User: The target is the LexA repressor DNA-binding domain-containing protein from Streptomyces.

Target sequence: MSRRATGLSLRQEAVLSVVGEWIAEHGEGPSIRWIGARVGLSSTSSVAYQLGRLEELGLISRTGRRWQTCRFHP

Starting minibinder: SDEENVGIFDPERIREVGARIRRRFREYLERAMASSSPEERERQRRAYRRAMEFLRGVMRRLFELAEAQRAAQ

Modelled complex:
């Protein structure tokens, strides 16, 4: 069972984009509700699912109660 | 199905994703610079660099996943 590594969906791409936009403007991660509103997902559980998949891929991580960029040590 | 049907681990697809996100960040910077004080413009340039570092990390990870997928064939 290796579905986790099959690819990045268009929905996941949109989530990454809006997370990056928020972090660039605010210096901290956005809320799940804001992400959902921005990408057109009406359910917070749908957004949480997409964020979990992105975290499993190593593309983002969570610090406390906020989603943040994956910490890539420069 | 549509979400999982995208072949993101193809290098050409990964570059296309990167180009779309970079364009979006550039558009945000251009709007922010148009009406900001010099001090606010410097802050926004730093935010833009942070956004580009975010994208660099995303792209690095995507290419790593593509390499791992090929090695597993």
């Amino acid at each position: 069972m290796s579905r986790r590594a099959t690819g990045l969906s268009l929905r996941q791409e949109a989530v990454l984009s809006v997370v990056g936009e928020w972090i660039a403007e605010h210096g901290e991660g956005p809320s799940i509700r804001w992400i959902g509103a921005r990408v057109g997902l009406s359910s917070t559980s749908s957004v949480a699912y997409q964020l979990g998949r992105l975290e499993e891929l190593g593309l983002i991580s969570r610090t406390g109660r906020r989603w943040q960029t994956c910490r890539f040590h420069p | 199905s549509d979400e999982e049907n995208v072949g993101i681990f193809d290098p050409e697809r990964i570059r296309e994703v990167g180009a779309r996100i970079r364009r979006r960040f550039r558009e945000y910077l251009e709007r922010a610079m148009a009406s900001s004080s010099p001090e606010e413009r410097e802050r926004q340039r730093r935010a833009y660099r942070r956004a580009m570092e975010f994208l660099r990390g995303v792209m690095r990870r995507l290419f790593e996943l593509a390499e791992a997928q090929r090695a597993a064939q």

The structures, and whether each mutation helps, harms or preserves binding, are computed rather than measured.

Could F25L give the binder a tighter hold on the target?

Reply: Yes, a far tighter hold is predicted. On the binder's first helix, leucine lies against target G20 and E21, as phenylalanine does. The pose shifts, however: binder I21 and Y28 reach target S17 and A24, and binder I8 forms a backbone hydrogen bond with target G7. The smaller side chain probably lets the helix settle more snugly. This mutant becomes the parent sequence.

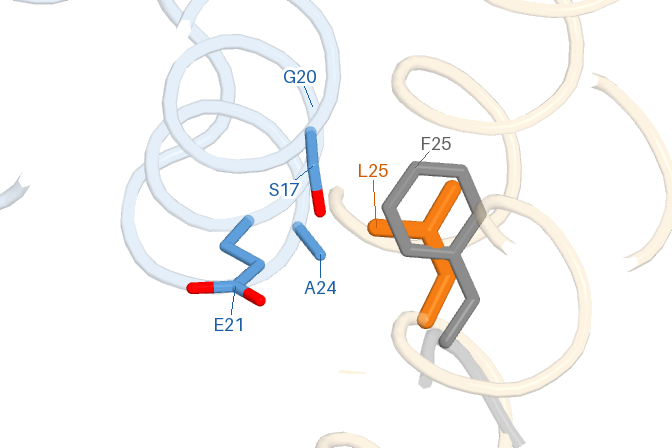
F25L beside target S17, G20, E21 and A24, with the old side chain gray, the new one orange and target residues blue. Only one of the repeated predictions is pictured each time, with dashes for its possible hydrogen bonds; the text follows the consensus of the predictions, so the two can differ.

User: How should G57Y with L65M rank against the parent sequence?

Reply: Below it in predicted binding. On the binder's second helix, Y57 adds a hydrogen bond to the backbone of target G58, and M65 keeps leucine's contact with target L57. But binder F54 and R61 lose their packing against target L16 and G58, perhaps because tyrosine needs more room than glycine. Neither mutation is kept.

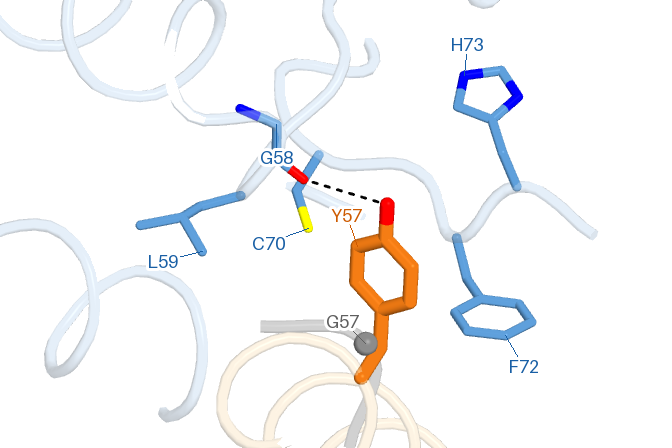
G57Y near target G58, L59, C70 and F72.

User: Would one anticipate weaker binding from V58F with L62M?

Reply: Yes, far weaker binding is predicted. In the parent sequence, which stays, binder V58 rests against target L16 and C70, and binder L62 against target L59. The mutant cannot be placed reliably, so its contacts are unknown. Phenylalanine may overfill this hydrophobic patch, though methionine could share the blame.

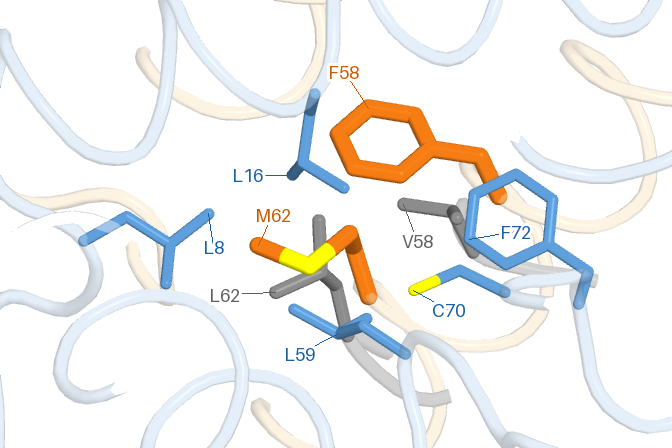
V58F and L62M among target L8, L16, L59 and C70.

User: If we make L25P, do we lose affinity?

Reply: No, predicted affinity stays about the same. Proline still meets target G20 but gives up E21, and a few contacts elsewhere lapse. Proline usually strains a helix, and the contacts do not explain this tolerance. The parent sequence keeps L25.

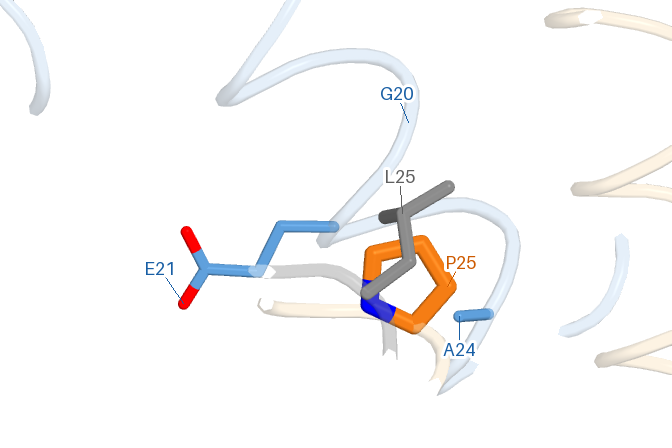
L25P beside target G20, E21 and A24.

User: Could R20V with R24K tighten the hold?

Reply: No, the modelled hold is far looser, and both are dropped. On the binder's first helix, K24 preserves arginine's salt bridge to target E21, but valine cannot replace the bridge from binder R20 to target E13. That lost charge pair is the likelier cause, although neither mutation is tested alone.

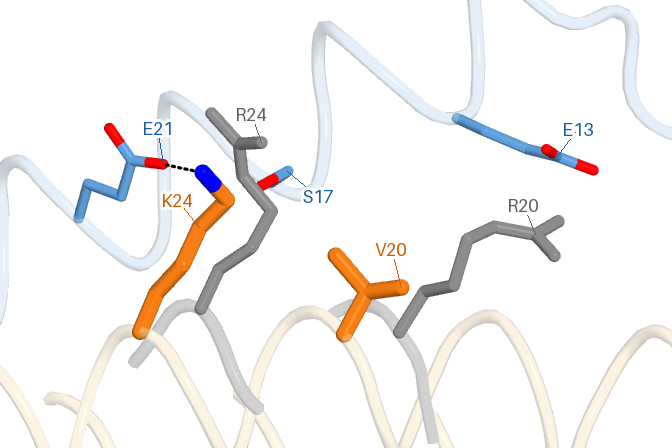
R20V and R24K facing target E13, S17 and E21.

User: Where does E4A rank against the parent sequence?

Reply: About level in predicted binding. Neither glutamate nor alanine makes lasting contact from this spot in the binder's N-terminal loop, so its charge seems to matter little. E4 stays.

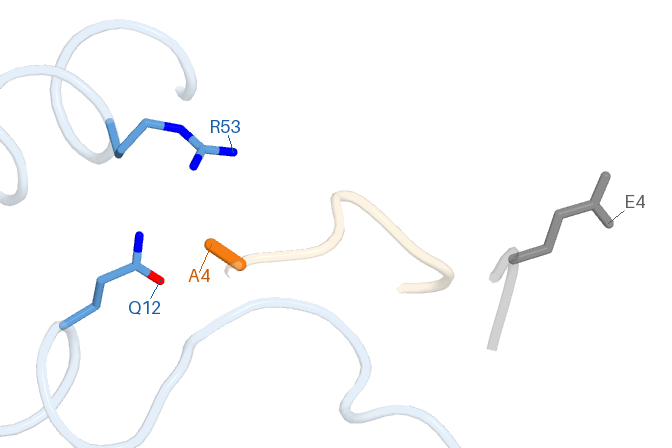
E4A near target Q12 and R53, with the old binder laid onto the new pose.

User: Should we expect N5H with Q69I to bind less well?

Reply: No, comparable binding is expected. In the binder's loop, N5 has no steady partner and histidine only grazes target S9. Position 69, on its second helix, stays out of the interface with either residue. The parent sequence is unchanged.

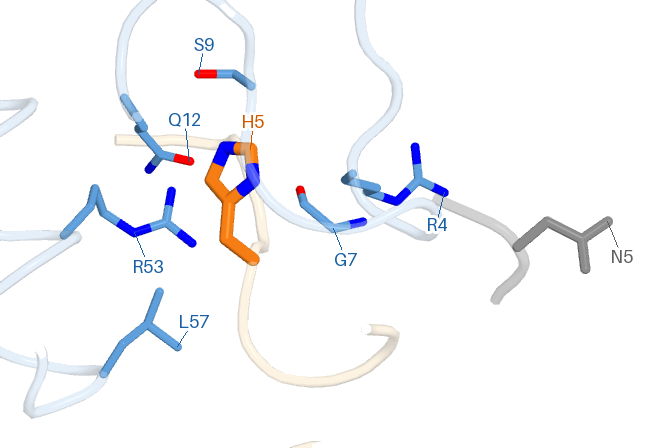
N5H near target G7, S9 and Q12, with the old binder laid onto the new pose.

User: Do R13G and V17L together cost affinity?

Reply: No, predicted affinity rises. On the binder's first helix, L17 keeps valine's contact with target E13 and also reaches T6. Binder G13 brushes target A5 and T6, where arginine has no steady contact. The pose shifts, and binder D10 gains a backbone hydrogen bond with target A5. Longer reach at 17 and less bulk at 13 may both help. Both join the parent sequence.

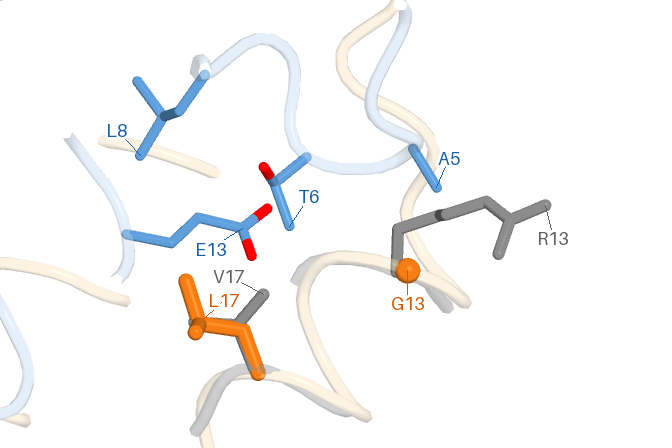
R13G and V17L beside target A5, T6, L8 and E13.

User: Could R24E with Y28R give a tighter grip?

Reply: Yes, a tighter grip is predicted. Binder position 24 trades its salt bridge with target E21 for a hydrogen bond to target S17. Binder R28 lies against target A24, like tyrosine, and adds a salt bridge to E25, which plausibly suits this acidic end of the target helix. Farther away, binder D2 gains contacts with target R3, S9 and L10. The pair is carried forward, with the credit unseparated.

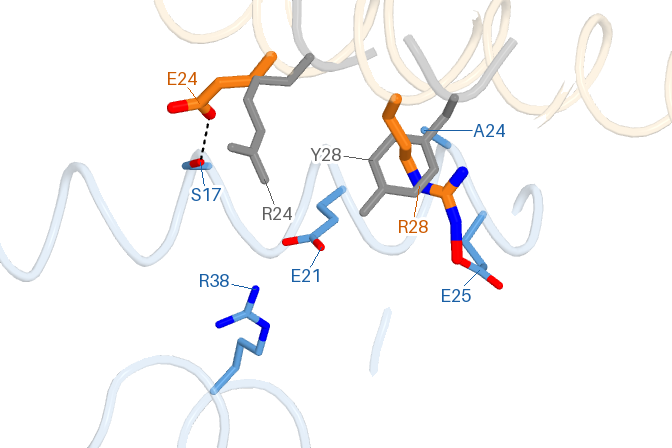
R24E and Y28R facing target S17, E21, A24 and E25.

User: How should L25K rank against this parent sequence?

Reply: Below it, by prediction. Lysine swaps leucine's packing on target G20 for a salt bridge with E21, but binder I21 parts from target L16 and S17, and binder E24 loses its hydrogen bond. The charge pair apparently cannot repay those losses. L25 stays.

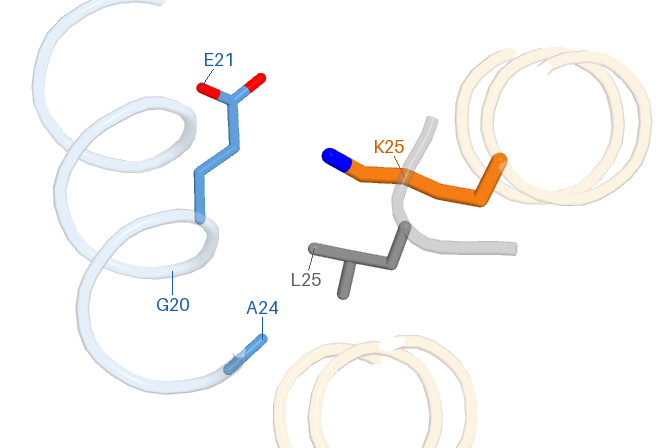
L25K beside target G20, E21 and A24.

User: Would one anticipate that I14V with V58K binds less well?

Reply: Yes, much weaker binding is expected, and no dependable bound structure emerges. In the parent sequence, binder I14 touches target T6, and binder V58 nestles against target L16 and L59. Burying a charge between leucines is probably costly, though shortening I14 may contribute. Neither is kept.

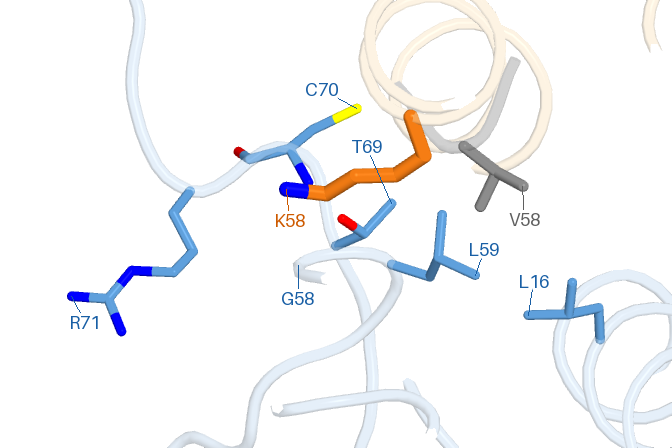
V58K near target L16, L59 and C70, with the mutant laid onto the earlier design's pose.

User: If we make V6N and G13L, does affinity fall?

Reply: Yes, computed affinity falls. In the binder's loop, N6 loses valine's packing against target S9 and merely skims G7. Binder L13 presses on target R4, A5 and T6, which glycine hardly touches, yet binder D2 lets go of target S9 and L10. Either mutation might unseat the loop, and the parent sequence stands.

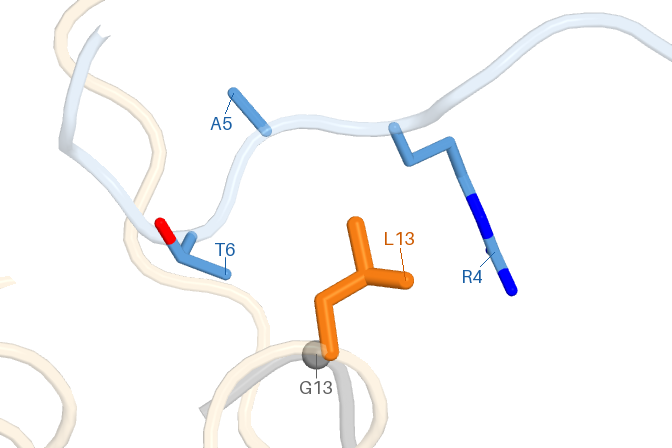
G13L beside target R4, A5 and T6.

User: Could F9T with Q44W strengthen the hold?

Reply: No, a looser hold is predicted. Binder loop position 9 switches from target G7 to T6. On the second helix, W44 leans on target E25, whereas glutamine just brushes A24. Binder D10 gains a backbone bond to target A5, but binder D2 loses target R3, S9 and L10, which may outweigh the gains. Both are set aside.

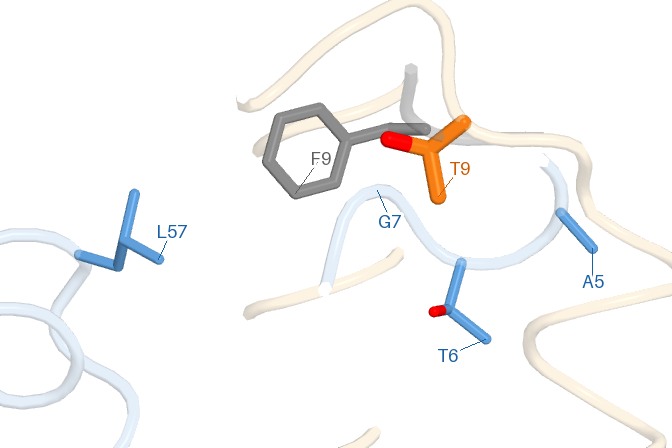
F9T near target A5, T6, G7 and L57.

User: Where should N5D with E24S rank?

Reply: Below the parent sequence in modelled binding, so neither is kept. Binder D5 gives up asparagine's contact with target A5 and scarcely reaches R53, while binder position 24 moves its hydrogen bond from target S17 to E21. Binder D2 again loses its partners, possibly contributing to the decline.

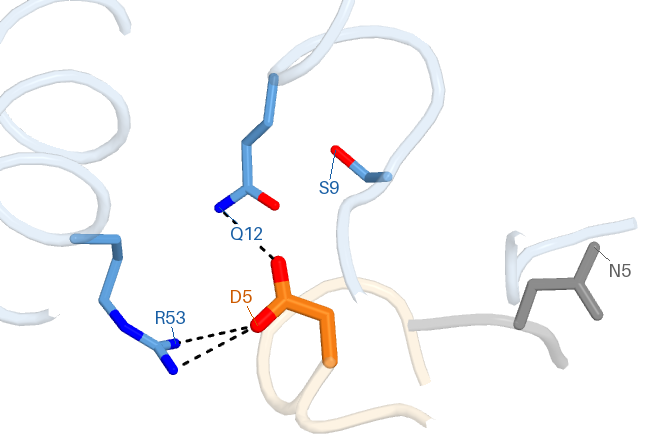
N5D near target S9, Q12 and R53, with the old binder laid onto the new pose.

User: Should we anticipate weaker binding from I14K with R61E?

Reply: Yes, far weaker by prediction, with no trustworthy placement on the target. In the retained parent sequence, binder I14 meets target T6, while binder R61 lies along target L57, G58 and L59 and donates a hydrogen bond to the L57 backbone. Glutamate cannot donate that bond, and lysine may pack less well than isoleucine, so either could be responsible.

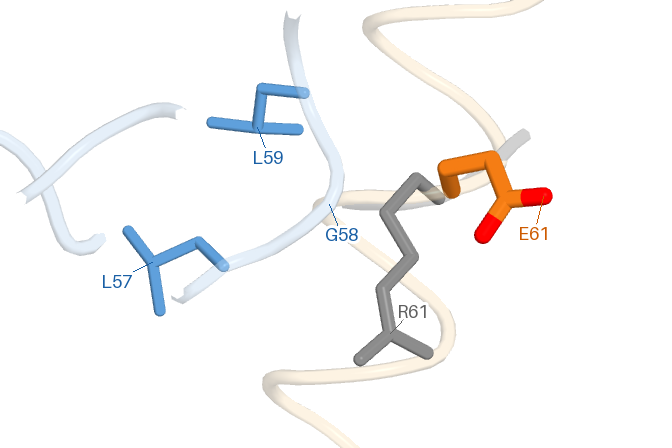
R61E beside target L57, G58 and L59, with the mutant laid onto the earlier design's pose.

User: If we make G13L and A51L, do we lose affinity?

Reply: Yes, predicted affinity falls sharply. On the binder's second helix, A51 fits against target I23 and A24, whereas leucine meets G20 and A24. Binder L13 contacts target A5, the pose shifts, and binder D2 loses its partners. G13L also appears in a milder loss, hinting that crowding at 51 adds harm, though nothing isolates it. Neither is kept.

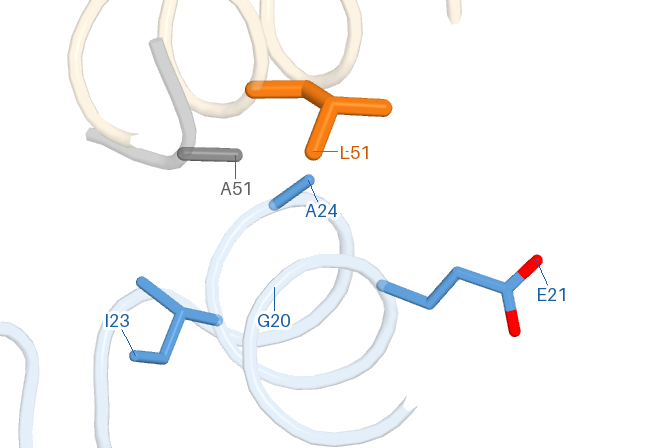
A51L beside target G20, E21, I23 and A24.

User: Which design ranks best overall, and what does this target want from a binder?

Reply: The best carries R13G, V17L, R24E, F25L and Y28R. It is predicted to bind far better than the start, with a confidently modelled interface.

Its sequence: SDEENVGIFDPEGIRELGARIRRELRERLERAMASSSPEERERQRRAYRRAMEFLRGVMRRLFELAEAQRAAQ

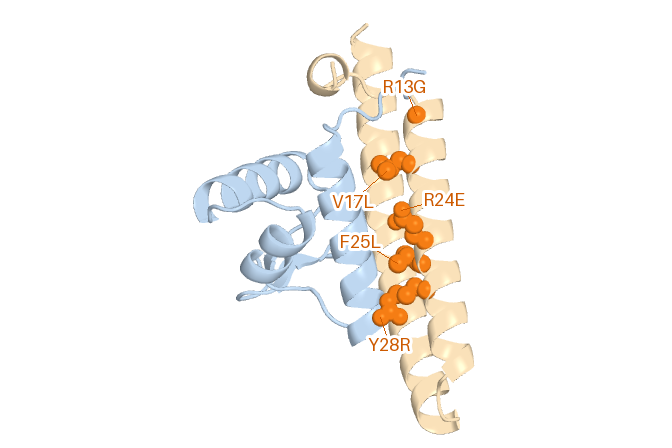
The whole final complex, with the target pale blue, the binder pale orange and side chains that differ from the start as orange spheres.

The predictions favor a hydrophobic face, with binder I21, F54, V58, L62 and L65 covering the patch around target L8, L16, L57 and L59. Opposite target G20 and A24, they favor compact nonpolar residues: leucine at binder position 25, where proline is also tolerated, and probably alanine at 51.

Polar contacts surround this core. Binder R20 and R28 pair with target E13 and E25, binder E24 hydrogen bonds to target S17, and binder R61 to the backbone of target L57. The binder's loop follows the target's N-terminal stretch, apparently helped by an acidic D2, a tiny G13 and nonpolar I14 and L17.

The predictions disfavor phenylalanine or lysine at binder position 25. Less certainly, because the evidence comes from paired mutations, they also disfavor bulk at 13, 51 or 57, an aromatic or charged residue at 58, and losing the arginine at 20 or 61.